The surface that this minibinder covered on its target, a HIT family protein from Bacteroidia, lay mostly near the start of the chain. There a polar loop led into a helical patch of proline, phenylalanine, leucine and isoleucine. Glutamates and serines from the middle of the sequence bordered the patch, as did a lysine-rich stretch near the C-terminus.

Target sequence: MNHDCPFCSPLIEDHVFMETTEMLAVYNISPILPGHSMVIPRRHVESVNDLSENELDQLFRFARIVTKQLITFFKAEGFDWSLQESEAAGQSISHVHLHIIPRKAGDLEQPGDWHSRLQESKKELIDNPLRRKLSKKEISEIVSSLKTFIA

Starting binder: GRRFTREDSSAFAERMVSVLLSPEGPATDAEVAALVQAHVDILRSYDFASPRQVRRFADNMSFRLSLGADLTDEHERAIAEAYDEALRRAQ

Co-folded model of the target and the binder:
Amino acid sequence: MNHDCPFCSPLIEDHVFMETTEMLAVYNISPILPGHSMVIPRRHVESVNDLSENELDQLFRFARIVTKQLITFFKAEGFDWSLQESEAAGQSISHVHLHIIPRKAGDLEQPGDWHSRLQESKKELIDNPLRRKLSKKEISEIVSSLKTFIA
Amino acid sequence: GRRFTREDSSAFAERMVSVLLSPEGPATDAEVAALVQAHVDILRSYDFASPRQVRRFADNMSFRLSLGADLTDEHERAIAEAYDEALRRAQ
């Protein structure tokens, strides 16, 4: 376990709503839209290029399953996937993670505005009250609902 | 000031887990405030080798805090201020 990586921390377990032997589906604590989640390999891997072939296959297969559940649960019409690798692309946690963002018509001023929402700094979040961190209670309720939901 | 090392980062991460996942129950407001203050103190007192080291430390620790605790706006502001100061010093 990598002690420096928060995705490797036992603290992540309360945010997991779906999992396999090799992958976790984690609800985002600061969702930019309802249902914003991440698929994360259990193994600490910093680059997509270092995933095993099996892990790579599982990432996309699992992400598709997770996305379908999120779309149904949140009554979404579509989704964005985003995998940002390295600081140059805006990655803040050096552990492979695929963002899943359920989408509805009109949920943002422009369809592409989700990208800048992901890039906002903590200072900009103070000035942008719409992107707040969910409380532990709110996370617990959403995670529990997703765990028991059958599409 | 004291140079910031990977061992310092790991020690603080372990402290956060110990406090936030205590078998004795949820962390108290005082315990959370102490973790926030410790995070701020590290950002303000250590010499970081680069802005990248500052960003990596702060992102990892703030995310970990948010996984395990409900932070107030005051907590978030204090961390953000210390983070900006540390970035400027690390240039």

Every structure here was computed, and every binding outcome was inferred from those models rather than measured.

In the starting model, V17, L20 and L21 on the binder's first helix gathered around target L11. The third helix laid F63 and L67 on the hydrophobic patch and reached target E87 and E46 with its arginines. Each mutant was built from, and compared with, the reference, meaning the best design up to that point.

The first mutant combined S10→Q and M16→I in the first helix and was predicted to bind more tightly. Serine had rested against target H3, whereas glutamine only grazed H3 and D4. Isoleucine brushed target L11, where methionine had made no lasting contact. Such faint contacts explained little, and neither substitution could be credited alone. Both entered the reference.

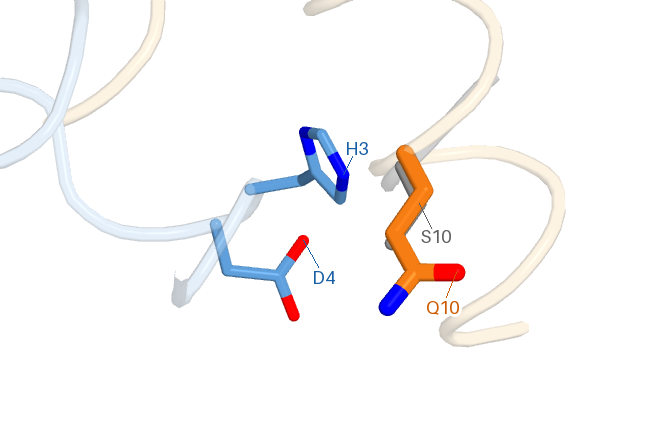
S10→Q beside target H3 and D4, with the old side chain in gray, the new one in orange and target residues in blue. The close-ups each come from a single predicted structure, whose polar contacts are dashed; a bond that most other predictions lack is treated as absent in the text.

L67→F, in the third helix, lowered predicted affinity and was not kept. Leucine had nestled against target L11, I12 and H15, with a backbone hydrogen bond to H15. Phenylalanine preserved all of this and also reached target F7, so lost contacts were not the explanation. The ring may have been awkward to fit beside the binder's own F63, one helical turn away.

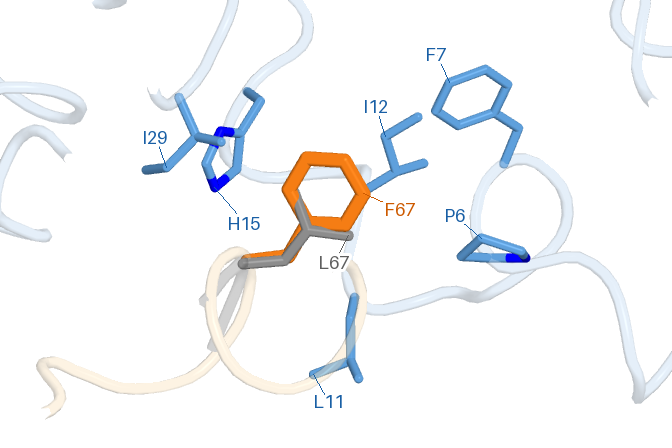
L67→F among target P6, F7, L11, I12, H15 and I29.

G68→W, at the end of the third helix, was predicted to destabilize the complex severely. The glycine backbone had formed a hydrogen bond with target K136, but with tryptophan the binder could not be placed reliably on the target. There may have been no room for a large ring, or the backbone may have needed glycine's flexibility. Glycine stayed.

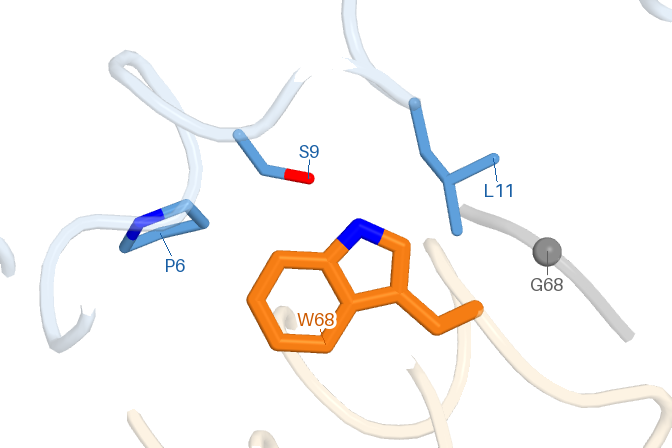
G68→W near target P6, S9 and L11.

With R56→Y and F63→P, both in the third helix, the binder was predicted to bind far more weakly. Arginine had only skimmed target E46 and S94 in the reference. Tyrosine lay against target D4 and hydrogen-bonded to it, while binder N60 traded its hydrogen bond to the D4 backbone for simple packing. Proline kept phenylalanine's contact with target P6 but lost F7. Since proline lacks the amide hydrogen that a helix relies on, it was the likelier culprit, although it was not tested alone. The pair was dropped.

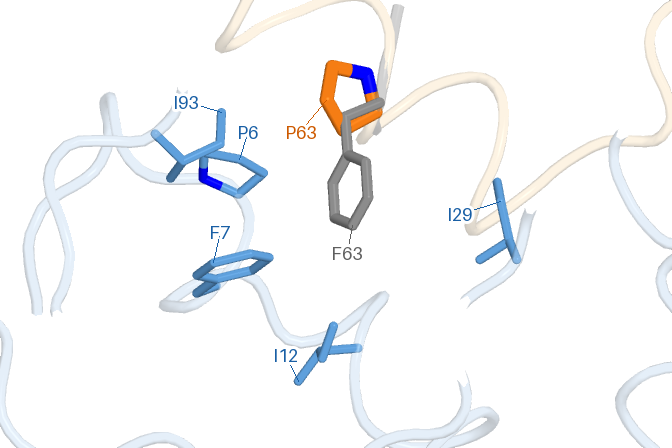
F63→P with target P6, F7, I12, I29 and I93.

Pairing F63→L with L67→F was predicted to stabilize the complex, and this mutant became the reference. L63 held on to target P6 and F7 and added I93. F67 gave up the backbone hydrogen bond to target H15 but spread across P6, F7, L11, I12 and H15. Nearby, binder A13 and M61 settled against target D4, while binder R64 left target P6 and L11 and gained a hydrogen bond to target S9.

L67→F alone had been unfavorable, so its effect depended on its neighbor. A plausible reading was that the patch accommodated a leucine and an aromatic ring more comfortably than adjacent rings.

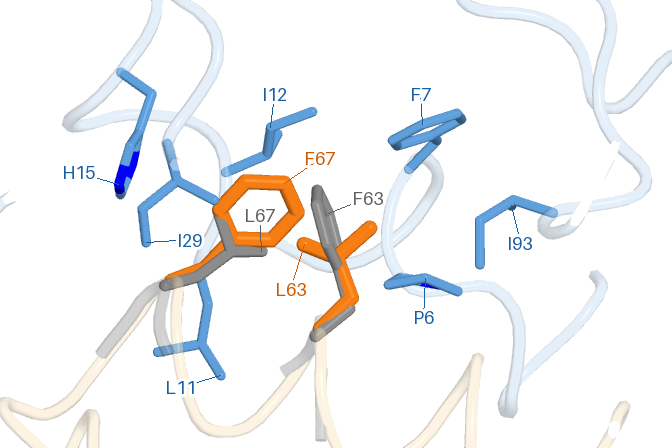
F63→L and L67→F with target P6, F7, L11, I12, H15, I29 and I93.

M61→N together with G68→D gave a much lower predicted affinity. The shorter, polar asparagine lost methionine's contact with target D4. Aspartate pressed against target L11 and brought its negative charge close to target D14, probably a poor match for both a greasy neighbor and an acidic one. Binder A13 and V17 also let go of target D4 and P10, respectively. Neither substitution was retained.

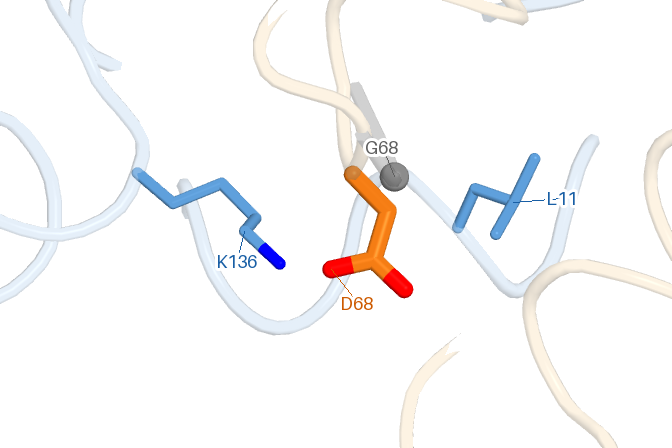
G68→D beside target L11 and K136.

The mutant carrying L21→V in the first helix and D59→E in the third was predicted to bind more weakly and was set aside. Leucine had spanned target P10 and L11, but valine reached only L11, and binder V17 lost its own contact with L11. Position 59 leaned on target S92 with either acid. Thinner coverage of P10 and L11 seemed the likelier cause, though the effects were not separated.

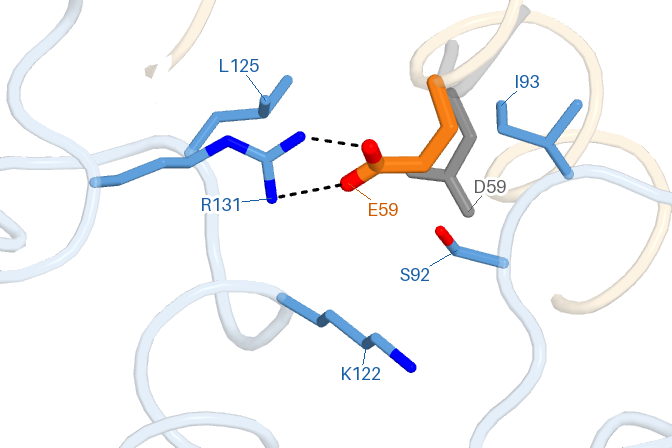
D59→E with target S92, I93, K122, L125 and R131.

L20→N left predicted affinity about where it was, and the reference kept leucine. That leucine had rested on target L11, which asparagine scarcely reached, while binder F67 gained a backbone hydrogen bond to target K136. The hydrophobic contact at position 20 appeared to be dispensable, or at least easily compensated.

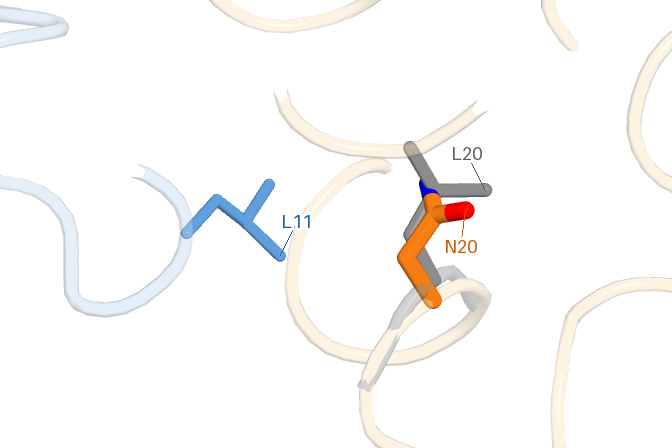
L20→N next to target L11.

At the same position, L20→W was predicted to destabilize the complex greatly and was discarded. Tryptophan still met target L11, but binder V17 came away from target P10 and binder F67 from target F7. Given that asparagine had been tolerated, the trouble was probably size, with the bulky indole displacing its neighbors from the patch.

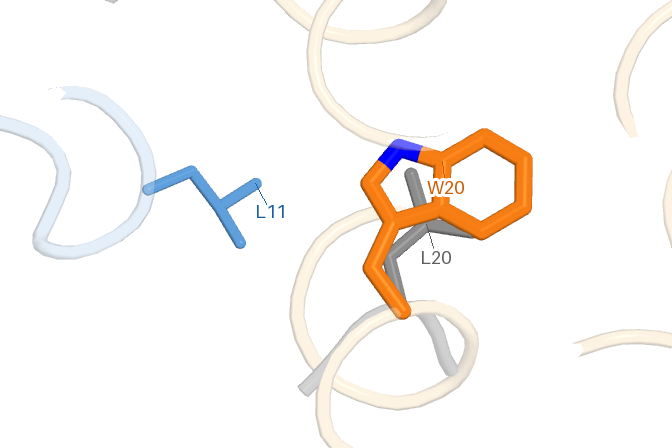
L20→W next to target L11.

L21→M made no appreciable difference to predicted binding, so the reference stood. Methionine covered target P10 and L11 just as leucine had. As a long, flexible hydrophobic residue, it presumably supplied the reach that valine had lacked.

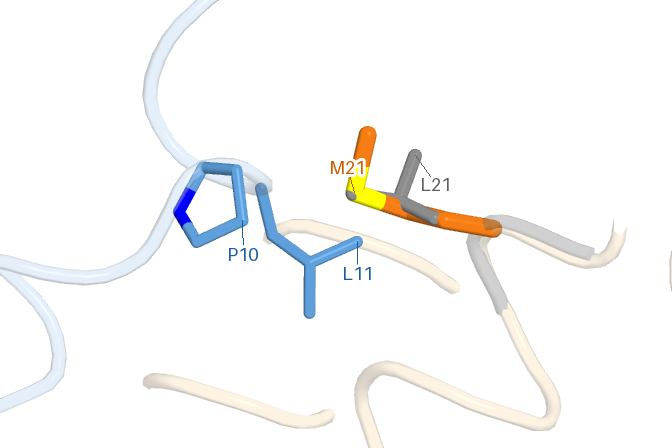
L21→M beside target P10 and L11.

E81→K, in the fourth helix, was predicted to leave the complex about as stable as before and was not adopted. Neither glutamate nor lysine made a persistent contact with the target, which was probably why even a charge reversal mattered so little.

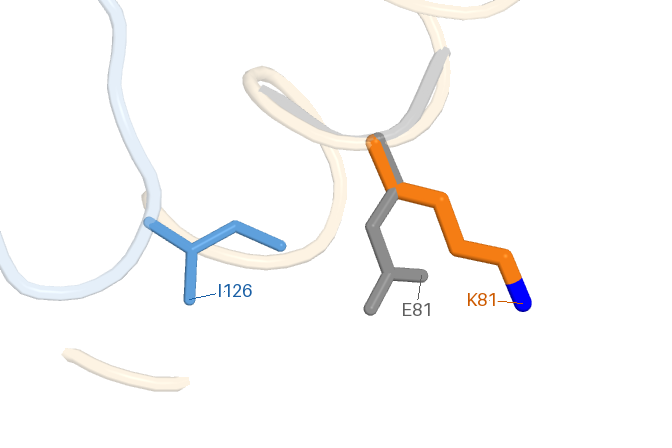
E81→K shown with target I126.

Combining L21→V with R55→H sharply lowered predicted affinity. Valine again touched target L11 without reaching P10. In the third helix, arginine had formed a salt bridge with target E87, whereas histidine, shorter and mostly uncharged, found no steady partner. The salt bridge from binder R56 to target E46 also vanished, along with the contact between binder D59 and target S92. New contacts, including binder A80 against target I126, evidently did not compensate. Weakening the hydrophobic and charged regions together may have accounted for the size of the drop, and the mutant was rejected.

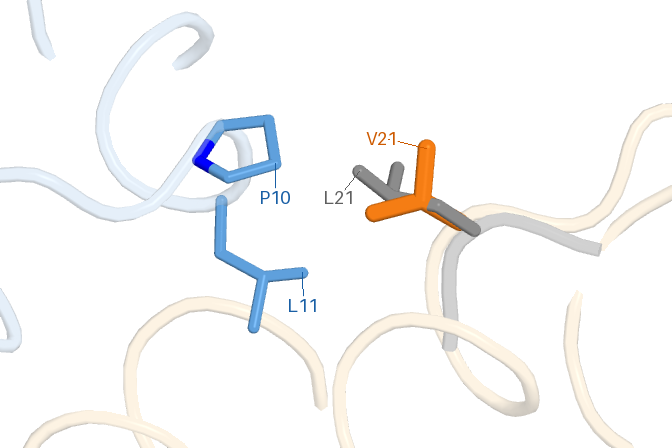
L21→V beside target P10 and L11.

The third-helix mutant R64→M was predicted to bind more tightly and became the reference. Arginine had lain against target D4 and hydrogen-bonded to target S9 and the backbone of H3 and C5. Methionine gave up those bonds, kept D4 and added packing against P6 and L11. Binder S9 also closed on target D4, while binder L20 slipped off L11. A nonpolar side chain seemed to suit this edge of the patch, perhaps because arginine's hydrogen bonds did not repay the cost of stripping water from its charge.

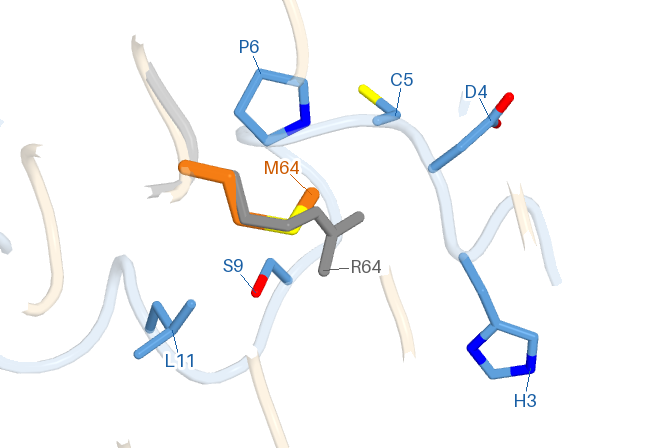
R64→M among target H3, D4, C5, P6, S9 and L11.

L63→G with F67→L produced about the same predicted affinity, and the reference was unchanged. Glycine lost target F7 and I93 and only brushed P6. Leucine at 67 also lost F7, but held P6, L11, I12 and H15 and restored the backbone hydrogen bond to H15. Binder L20 and N60 picked up target L11 and D4, respectively. The contacts did not fully explain why removing so much side chain cost so little, although M64 may have helped by covering P6.

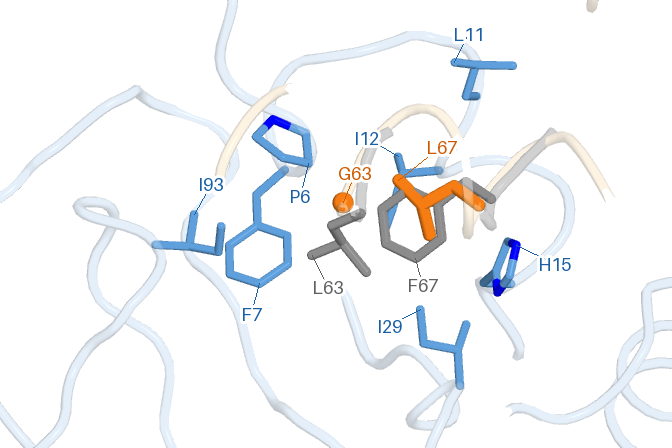
L63→G and F67→L with target P6, F7, L11, I12, H15, I29 and I93.

The binder substitutions E14→D and R56→V were together predicted neither to stabilize nor to destabilize the complex, and were not carried forward. In the first helix, glutamate had hardly reached target H3, while aspartate sat against it and formed a hydrogen bond. Valine lost arginine's salt bridge to target E46 and hydrogen bond to S94. Gains elsewhere, including binder R6 against target D4, may have offset that loss, or R56 may have contributed little.

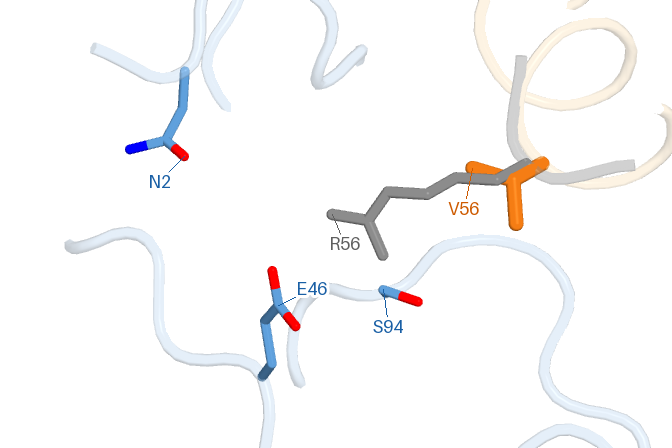
R56→V with target N2, E46 and S94.

With E76→N in the fourth helix, the binder was predicted to bind about as tightly as the reference, which kept glutamate. E76 had formed salt bridges with target R131 and K133 but also sat near the negative charge of target E124. Asparagine rested on target P129 instead. Removing attraction and repulsion together may have roughly balanced out.

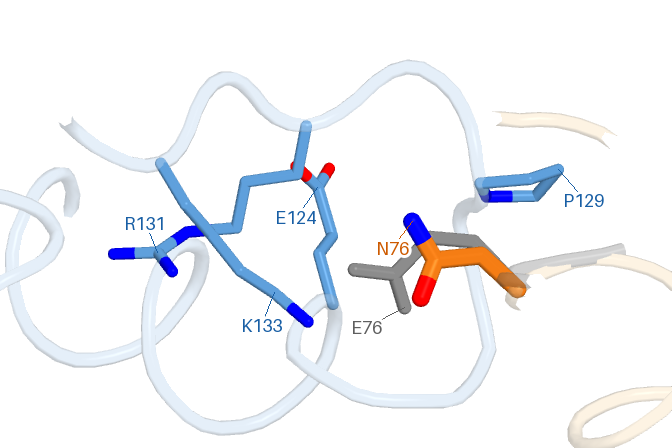
E76→N near target E124, P129, R131 and K133.

The best design overall carried S10→Q, M16→I, F63→L, R64→M and L67→F. It was predicted to bind far more tightly than the starting binder, and its interface was modelled with confidence.

Final binder: GRRFTREDSQAFAERIVSVLLSPEGPATDAEVAALVQAHVDILRSYDFASPRQVRRFADNMSLMLSFGADLTDEHERAIAEAYDEALRRAQ

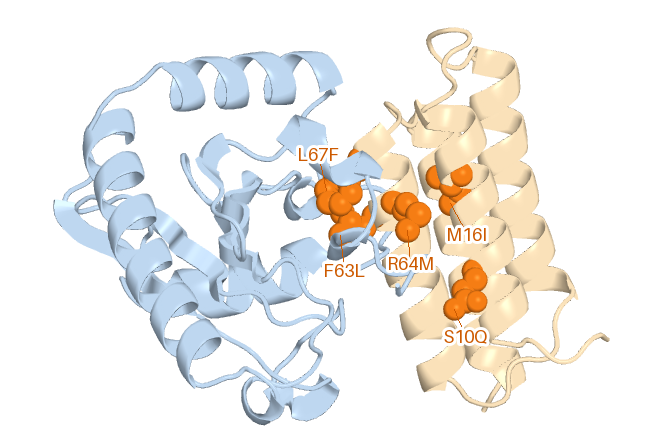
The whole final complex, with the target in pale blue, the binder in pale orange and side chains that differ from the start as orange spheres.

For this target, the predictions favored a well-fitted hydrophobic face over P6, F7, P10, L11 and I12. On the binder's third helix, that meant methionine at 64 and leucine at 63 paired with phenylalanine at 67, although glycine and leucine did about as well at 63 and 67 once M64 was present. On the first helix, it meant V17 alongside leucine or methionine at 21. Around this core, the favored design kept R55 opposite target E87, M61 against target D4 and glycine at 68, though positions 55 and 61 were only ever changed alongside others.

Binder positions 76 and 81 tolerated the polar replacements tried, as did 20. The predictions argued against tryptophan at 20 or 68 and against phenylalanine at both 63 and 67. With the lesser certainty of paired substitutions, they also favored avoiding valine at 21, proline within the third helix, an acid at 68 near target D14, and the loss of arginine at 55.